The surface that this nanobody covers on mini-ribonuclease 3, from Bacillota, is largely helical and mixes charged side chains with aromatic rings. Every structure and binding outcome here is a computer prediction, not a measurement.

Target sequence: MKSYIIDRDDVRMLSPLVLAFVGDAVYHLFIRTYLVSRHREPVNMLHNRATDYVKAAAQSDTIHSIYQILTEEEMGIVKRGRNAKSGTVPKHADVGEYRYATGFEALLGYLFLTKRHERLLQILKASIAHKVND

Starting nanobody: EVQLVESGGGQVETGGSLRLSCQASGSISSIDYMAWFRQRPGKEREFVATINIKTGRTTYGSSVKGRFTISRDNAKSTVYLQMNSLKPEDTAVYYCYAYSLDSNSWGQGTQVTVSS

Co-folded model of the target and the binder:
């Protein structure tokens, strides 16, 4: 545990795309553990449910439903991730939605890597409270 | 720089309806989402509804789902919040909010009061 290779201060030097790389995994893990706790279904059905949360369009809608609870620091991270140049956008994704999703994931990665776990959980719980309707 | 002008607030009895409007002006081509938030007495500002301006996709807060509808008129750069089956707990200042690449903009708020 103490051999964690990245210092909190060094996290601020990471590119927003690297932060999003970590945040993608954090969000998937949270969503998967949430879904397993709520549903007794075959794994194929759990994957289908997870897509409704983790796809770029859903993440874009999510960050827009929780903006008001973010601090100035957190908003800054989201904006850096949104504005970062991505090399590839999925073929059918809206570029704007993909950029907002990257901002959301950058925030999650930042909170995780700086060990702000209570805040990270607070943000994650808020994220599922506003799930896109039908 | 985006300016937001809200209208349609007022007083209504429980069970009634109101329709809020929010017209955007300025650098409106950069707006991606528009939203409604509210601040109830003694509470923090909370999410009500948002709409993706390009796709029309909507998201609602759990307390208003099924009663409120956000919609858009892109030709008029306006979003609406149709509020039906109003309850006293819907009493709040309602704020319009616009998301753009450069900045996020709030309206000044409009008061909605639902009387018993």
């Amino acid at each position: 545990m103490k051999s964690y290779i990245i210092d909190r201060d060094d996290v601020r030097m990471l590119s927003p795309l690297v932060l999003a790389f970590v945040g993608d995994a954090v969000y998937h893990l949270f969503i998967r553990t949430y879904l397993v706790s709520r549903h007794r279904e075959p794994v194929n059905m759990l994957h289908n449910r997870a897509t409704d949360y983790v796809k770029a369009a859903a993440q874009s809608d999510t960050i827009h439903s929780i903006y008001q609870i973010l601090t100035e620091e957190e908003m800054g991270i989201v904006k850096r991730g949104r504005n970062a140049k991505s090399g590839t956008v999925p073929k059918h994704a809206d570029v704007g939605e993909y950029r907002y999703a990257t901002g959301f994931e950058a925030l999650l990665g930042y909170l995780f890597l700086t060990k702000r776990h209570e805040r990270l959980l607070q943000i994650l719980k808020a994220s599922i409270a506003h799930k896109v309707n039908d | 720089e985006v300016q937001l002008v809200e209208s349609g607030g007022g007083q209504v009895e429980t069970g009634g309806s109101l329709r809020l409007s929010c017209q955007a002006s300025g650098s409106i081509s950069s707006i991606d989402y528009m939203a409604w938030f509210r601040q109830r007495p003694g509470k923090e500002r909370e999410f009500v509804a948002t709409i993706n301006i390009k796709t029309g996709r909507t998201t609602y807060g759990s307390s208003v789902k099924g009663r409120f509808t956000i919609s858009r008129d892109n030709a008029k750069s306006t979003v609406y919040l149709q509020m039906n089956s109003l309850k006293p707990e819907d009493t709040a200042v309602y704020y319009c909010y616009a998301y753009s690449l450069d900045s996020n903009s709030w309206g000044q708020g409009t008061q909605v009061t639902v009387s018993s």

Numbering is sequential along each chain, not by an antibody scheme, and mutations are always in the binder. At the outset, its CDR1 loop meets target Ser60, Asp61, His64 and Tyr100, CDR2 reaches Asp61, Glu97 and His130, and CDR3 lies against His64, Tyr67 and Arg82. Each mutant is built on, and compared with, the best design so far.

Problem: What does p.Tyr99Ser + p.Ser100Asp, in CDR3, do to the starting design?

Solution: It brings a large predicted gain, and both mutations are kept. Binder Tyr99 lay against target His64 and Tyr67, hydrogen-bonding to the His64 backbone; serine bonds to His64 with far less bulk. Binder position 100, previously marginal, now makes backbone hydrogen bonds with target Arg82 and Tyr100. The smaller residue may let the loop settle closer, though either mutation could be responsible.

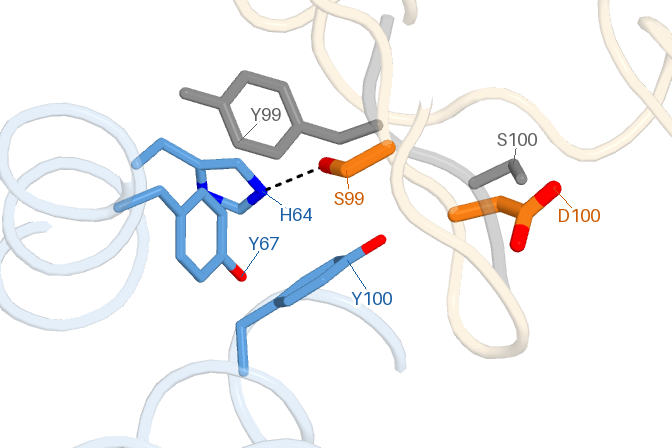
Mutations p.Tyr99Ser + p.Ser100Asp beside target His64, Tyr67 and Tyr100, with old side chains gray, new ones orange and target residues blue. In every panel, a dashed line is a polar contact in that particular model; the description keeps to bonds found in a majority of the models.

Problem: How does p.Leu101Pro + p.Asn104Phe, further along CDR3, fare?

Solution: This mutant is expected to reduce affinity and is set aside. Proline keeps leucine's contacts with target Arg82 and Arg99 but loses those with Tyr100. Phenylalanine trades asparagine's hydrogen bond to target Arg82 for packing against Tyr67 and Met75. The added hydrophobic contact apparently fails to repay the lost interactions.

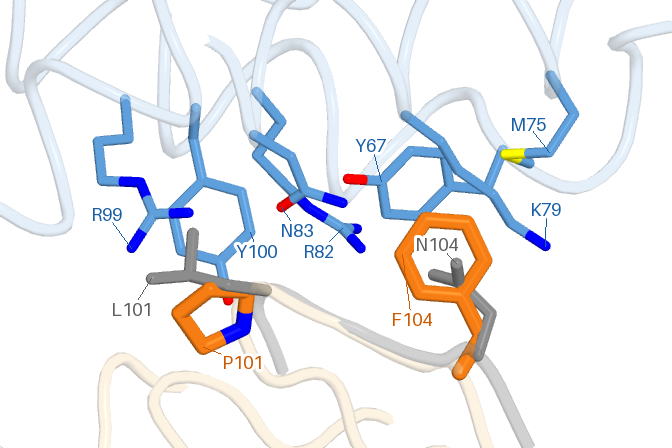
Mutations p.Leu101Pro + p.Asn104Phe near target Tyr67, Met75, Arg82, Arg99 and Tyr100.

Problem: What follows from trimming CDR3 with p.Tyr97Phe + p.Ser103Gly?

Solution: A gain is predicted, and the pair is carried forward. Either ring at binder position 97 rests on target Tyr67, and position 103 only grazes target Arg82 before and after. Each mutation removes a hydroxyl, which can be costly to bury without a partner, but the contacts do not explain the improvement.

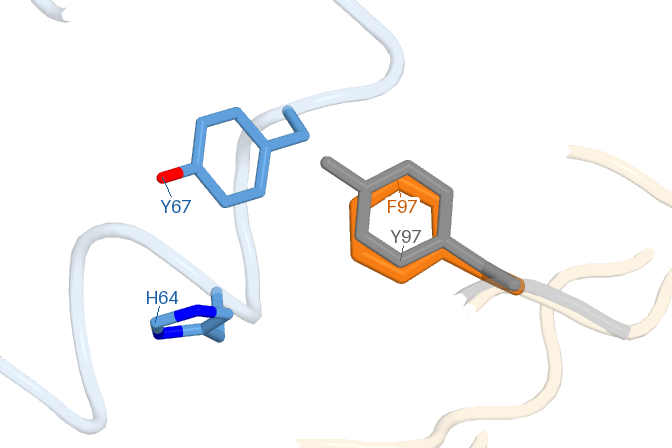
Mutation p.Tyr97Phe beside target His64 and Tyr67.

Problem: What happens with p.Tyr33Arg + p.Asp100Glu + p.Leu101Trp, spanning CDR1 and CDR3?

Solution: The predicted loss is large, and the mutant is dropped. No reliable binding mode emerges, so only the old contacts can be read. Binder Tyr33 hydrogen-bonded to target Ser60 and Asp61 and leaned on His64 and Tyr100, while binder residues 100 and 101 made backbone bonds around target Arg82. Disturbing both regions together may be too much.

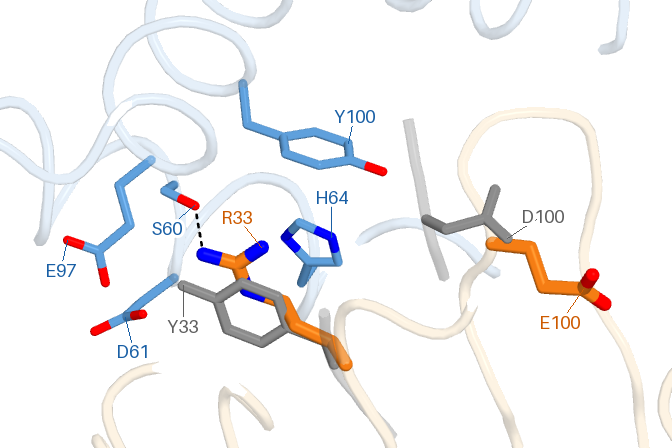
Mutations p.Tyr33Arg + p.Asp100Glu with target Ser60, Asp61, His64, Glu97 and Tyr100.

Problem: Where does the CDR3 combination p.Asp100Ser + p.Leu101Pro + p.Asn104Gly lead?

Solution: It is expected to enhance affinity and becomes the best design so far. The restored serine keeps a backbone bond to target Tyr100. Proline gives up leucine's contacts with target Arg99 and Tyr100, sits against Arg82 and retains the backbone bond to Asn83. Position 104 remains peripheral. Elsewhere, binder Asp32 gains a salt bridge with target Arg82, Thr50 meets target His64, and Ser62 bonds to target Asn133. Proline appeared earlier in a losing mutant, so its value may depend on its neighbours.

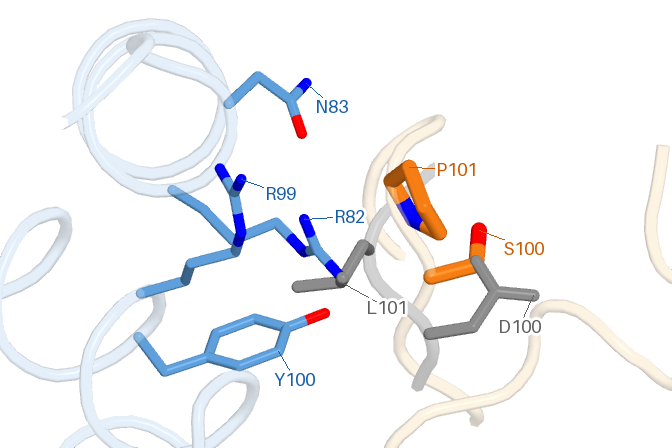
Mutations p.Leu101Pro + p.Asp100Ser beside target Arg82, Asn83, Arg99 and Tyr100.

Problem: How does the interface respond to p.Asp32Glu + p.Tyr33Gln + p.Pro101Gly, in CDR1 and CDR3?

Solution: The model predicts a loss, so none is retained. Glutamate forms salt bridges with target Arg82 and Arg99 but lacks aspartate's hold on target Tyr100. Glutamine preserves the hydrogen bonds to target Ser60 and Asp61 without tyrosine's packing against them, and glycine loses proline's packing on target Arg82. Extra charge pairing seems a poor substitute for close fit.

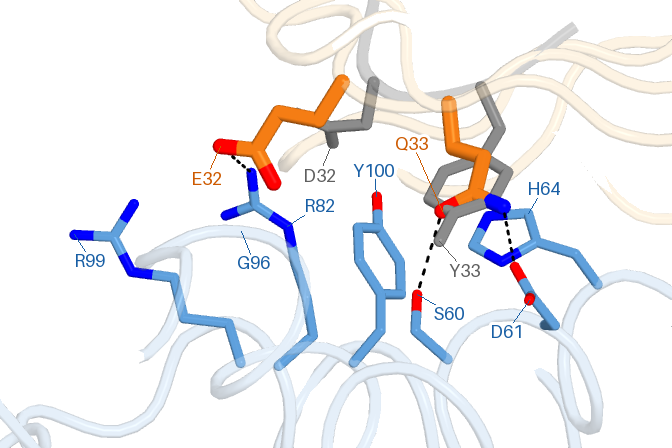
Mutations p.Tyr33Gln + p.Asp32Glu near target Ser60, Asp61, His64, Arg82, Arg99 and Tyr100.

Problem: What comes of p.Thr59Ser in CDR2 with p.Pro101Glu in CDR3?

Solution: Affinity is expected to fall, and the mutant is discarded. Without threonine's methyl group, binder position 59 scarcely reaches target His130. Glutamate keeps the backbone bond to target Asn83 but neither packs against Arg82, as proline did, nor forms a salt bridge with it. An opposite charge nearby does not guarantee a pair.

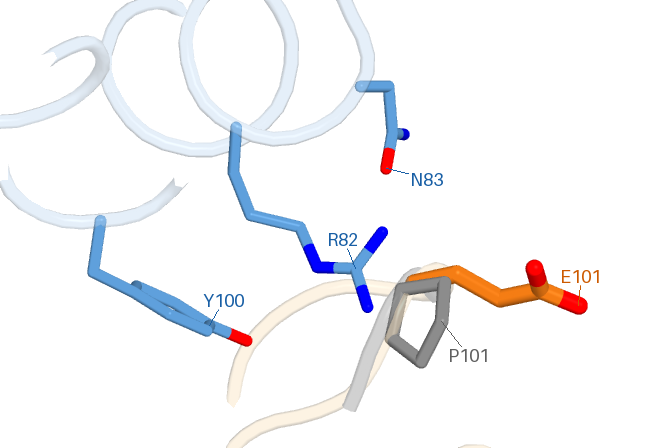
Mutation p.Pro101Glu beside target Arg82, Asn83 and Tyr100.

Problem: What is the effect of p.Phe97Gly + p.Ser99Leu + p.Pro101Leu, all in CDR3?

Solution: A large predicted loss rules it out. Glycine abandons the ring contact with target Tyr67. Binder Leu99 touches target His64 and Tyr67 but cannot supply serine's side-chain hydrogen bonding, and the bonds to target His64 and Tyr100 vanish. Binder Leu101 reaches target Lys79 and Arg82 but lets go of Asn83. Any of these changes could contribute.

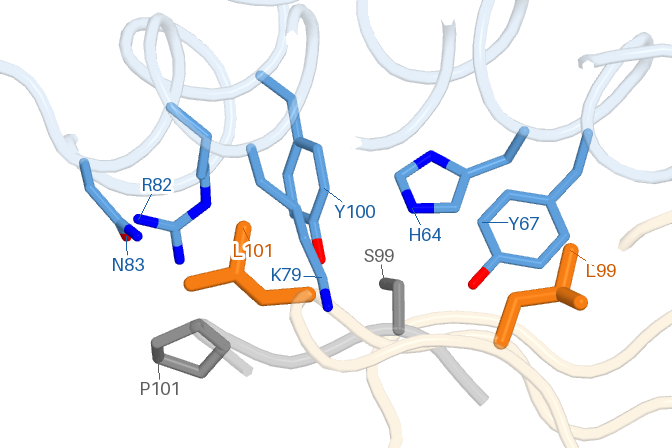
Mutations p.Pro101Leu + p.Ser99Leu among target His64, Tyr67, Lys79, Arg82, Asn83 and Tyr100.

Problem: What does p.Tyr33Gly + p.Asn52Ser do in CDR1 and CDR2?

Solution: It is expected to reduce affinity sharply and is not kept. The model finds no dependable placement for the binder. Glycine strips away the ring that covered target Ser60, Asp61 and His64, and serine may be too short to replace asparagine's hydrogen bond to target Glu97. Every replacement of binder Tyr33 has now accompanied a loss, suggesting an anchoring role.

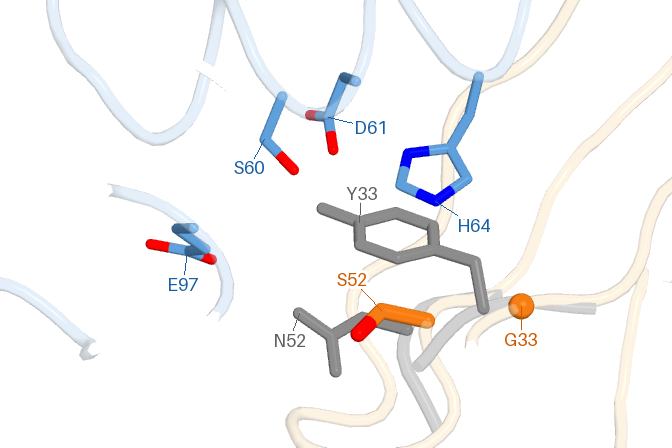
Mutations p.Tyr33Gly + p.Asn52Ser with target Ser60, Asp61, His64 and Glu97.

Problem: How much do p.Thr55Ser in CDR2 and p.Phe97Tyr in CDR3 matter?

Solution: Together they give a large predicted loss and are rejected. Binder position 55 loses only faint contact with target Asp94 and Glu97, and tyrosine still rests on target Tyr67. Further away, however, binder Asp32, Phe37 and Thr50 part from target Arg82, Ser65 and His64, respectively. The added hydroxyl may shift how the binder sits.

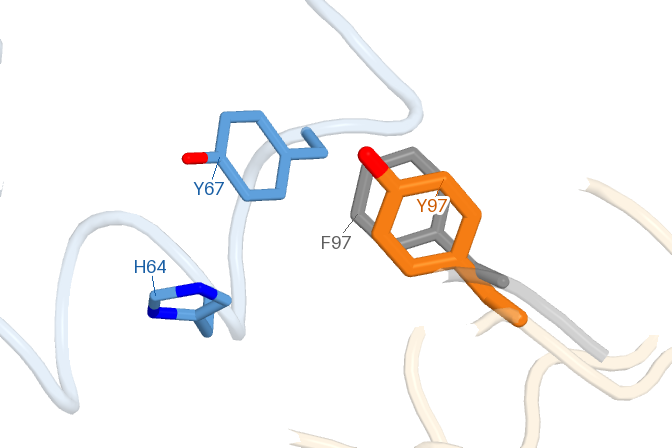
Mutation p.Phe97Tyr next to target His64 and Tyr67.

Problem: And if the CDR3 pair is p.Phe97Tyr + p.Gly104Arg?

Solution: The expected drop in affinity is steep, so the best design so far stands. Tyrosine keeps the contact with target Tyr67, and arginine lies against target Met75, which glycine only brushed. Yet binder Phe37 and Thr50 again lose target Ser65 and His64, and Ser62 loses its bond to target Asn133. One new peripheral contact apparently cannot compensate.

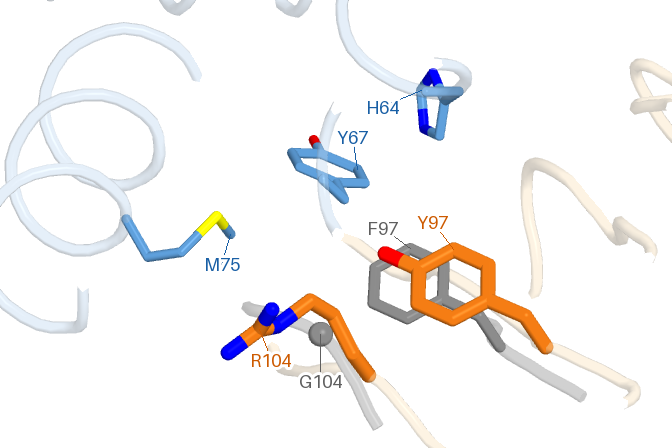
Mutations p.Phe97Tyr + p.Gly104Arg near target His64, Tyr67 and Met75.

Problem: What results from enlarging CDR3 with p.Phe97Trp + p.Ser99Arg?

Solution: The result is a large predicted loss, and neither mutation stays. Binder Phe97 had rested on target Tyr67 while Ser99 bonded to target His64 and Tyr100; the mutant has no trustworthy bound structure. Crowding by two larger side chains is plausible, but cannot be confirmed.

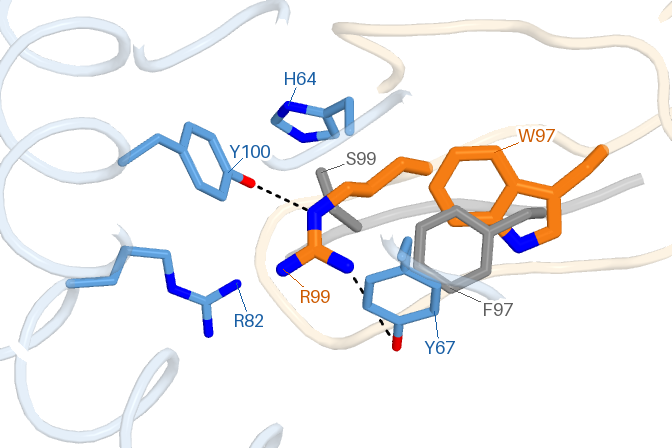
Mutations p.Ser99Arg + p.Phe97Trp with target His64, Tyr67, Arg82 and Tyr100.

Problem: How does CDR3 respond to p.Phe97Tyr + p.Asp102Phe?

Solution: Predicted affinity falls considerably, and the pair is left behind. Binder position 102 goes from skimming target Lys79 to a backbone hydrogen bond with it, which needs no aromatic ring. Tyrosine stays against target Tyr67, but the contacts with target Ser65, His64 and Asn133 made by binder Phe37, Thr50 and Ser62 disappear. The recurring pattern casts suspicion on binder Tyr97.

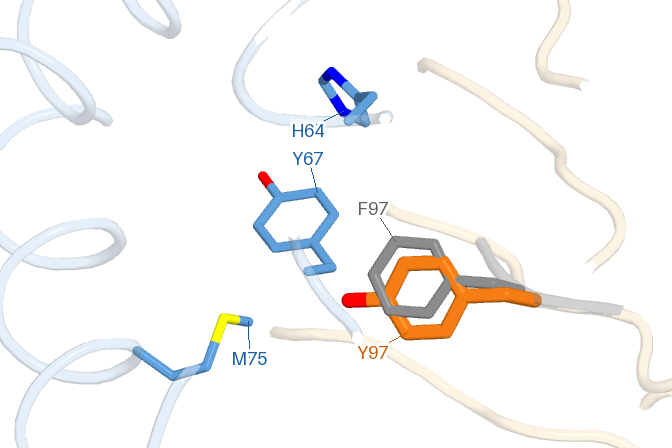
Mutation p.Phe97Tyr with target His64, Tyr67 and Met75.

Problem: What does p.Ser99Val + p.Pro101His achieve in CDR3?

Solution: This mutant is expected to reduce affinity greatly and goes no further. Valine still touches target His64 and Tyr100 but lacks serine's hydrogen bonds to them. Histidine bonds to target Arg82, at the price of proline's packing there and its backbone link to Asn83. Being small may not suffice at binder position 99; the hydroxyl probably matters too.

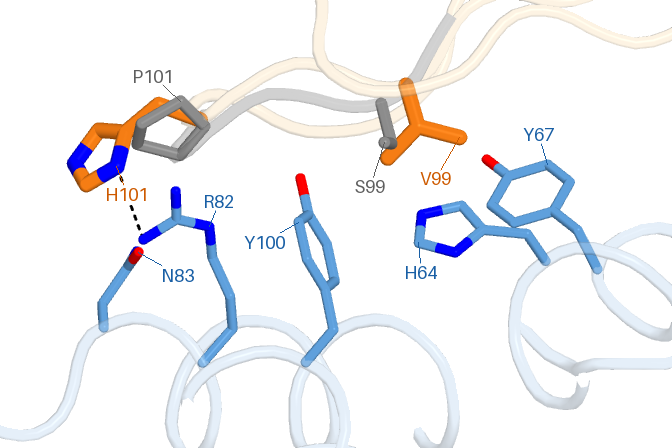
Mutations p.Ser99Val + p.Pro101His near target His64, Tyr67, Arg82, Asn83 and Tyr100.

Problem: What is the verdict on p.Ser99Trp + p.Pro101Leu in CDR3?

Solution: A large loss is predicted, and the mutant is abandoned. Tryptophan spreads across target Ile63, His64, Tyr67, Met75, Val78 and Tyr100, but forfeits serine's hydrogen bonds. Leucine stays against target Arg82, and its backbone bond moves there from Asn83. Binder Asp32 loses its salt bridge, while Phe37 and Thr50 lose packing. Filling one patch may unseat the rest.

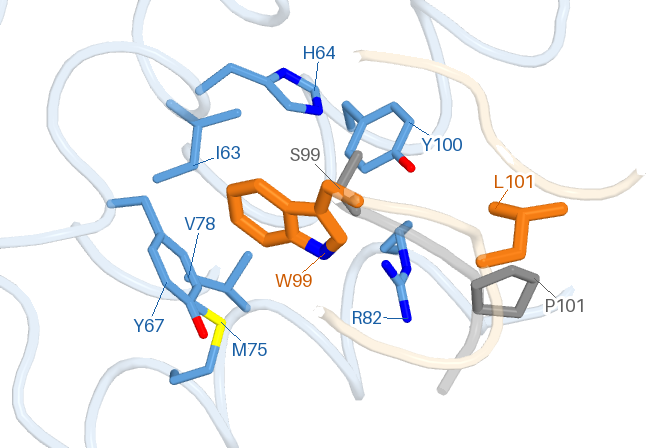
Mutations p.Ser99Trp + p.Pro101Leu among target Ile63, His64, Tyr67, Met75, Val78, Arg82 and Tyr100.

Problem: What happens when p.Arg57Leu in CDR2 joins p.Ser99Lys in CDR3?

Solution: The predicted loss is severe, and both are discarded. The binder docks differently: leucine lands by target Tyr67 and Gln68, and lysine finds no consistent partner. Gone are arginine's salt bridges to target Asp61 and Glu97 and serine's bonds to target His64 and Tyr100, which probably helped fix the orientation.

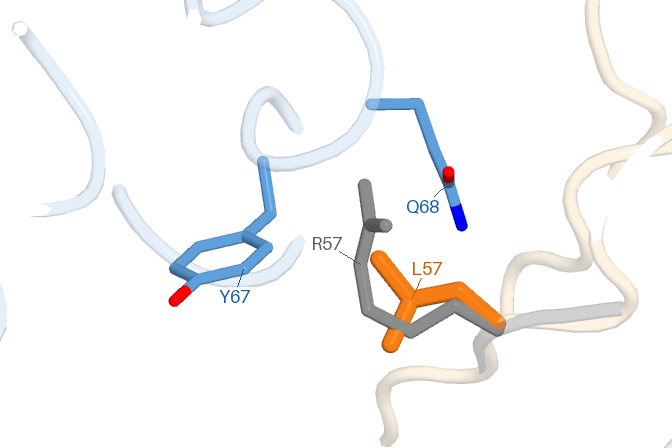
Mutation p.Arg57Leu near target Tyr67 and Gln68, with the previous binder superimposed on the mutant's pose.

Problem: What if two starting CDR3 residues return, through p.Phe97Tyr + p.Pro101Leu?

Solution: This is expected to reduce affinity and is not adopted. Tyrosine still meets target Tyr67. Leucine trades proline's packing on target Arg82 for Arg99 and Tyr100, and adds backbone bonds. But binder Asp32 loses its salt bridge with target Arg82, and the Phe37 and Thr50 contacts vanish again. Local additions seem not to offset losses across the interface.

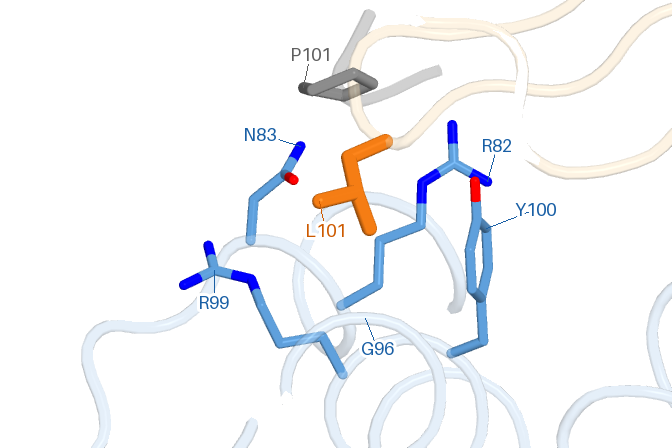
Mutation p.Pro101Leu beside target Arg82, Asn83, Arg99 and Tyr100.

The best design overall carries p.Tyr97Phe + p.Tyr99Ser + p.Leu101Pro + p.Ser103Gly + p.Asn104Gly, with binder position 100 back at serine. It has a confidently modelled interface and a large predicted gain over the start.

Final nanobody: EVQLVESGGGQVETGGSLRLSCQASGSISSIDYMAWFRQRPGKEREFVATINIKTGRTTYGSSVKGRFTISRDNAKSTVYLQMNSLKPEDTAVYYCFASSPDGGSWGQGTQVTVSS

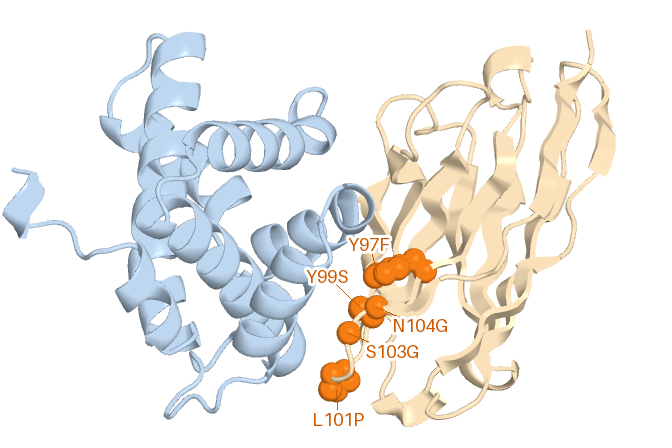
The whole final complex, with the target pale blue, the binder pale orange and side chains that differ from the start as orange spheres.

What does this target want from a binder? The predictions favor keeping Tyr33, whose ring and hydroxyl engage target Ser60, Asp61 and His64, and the short, acidic Asp32 against target Arg82 and Tyr100. In CDR2, they favor a positive Arg57 for target Asp61 and Glu97, a polar Asn52 for Glu97, and Thr59 against His130. Binder framework residues extend the contact to target Ser65, Gln68, Asn133 and Asp134.

In CDR3, the predictions favor a compact loop: phenylalanine at 97 against target Tyr67, a small hydrogen-bonding serine at 99 for target His64 and Tyr100, and proline at 101 against target Arg82, accompanied by glycines at 103 and 104. Because mutations always came in groups, these individual preferences remain inferences. The predictions argue against replacing Tyr33, adding a hydroxyl at 97, placing bulky or purely hydrophobic side chains at 99, and gaining local contacts at the expense of the wider fit.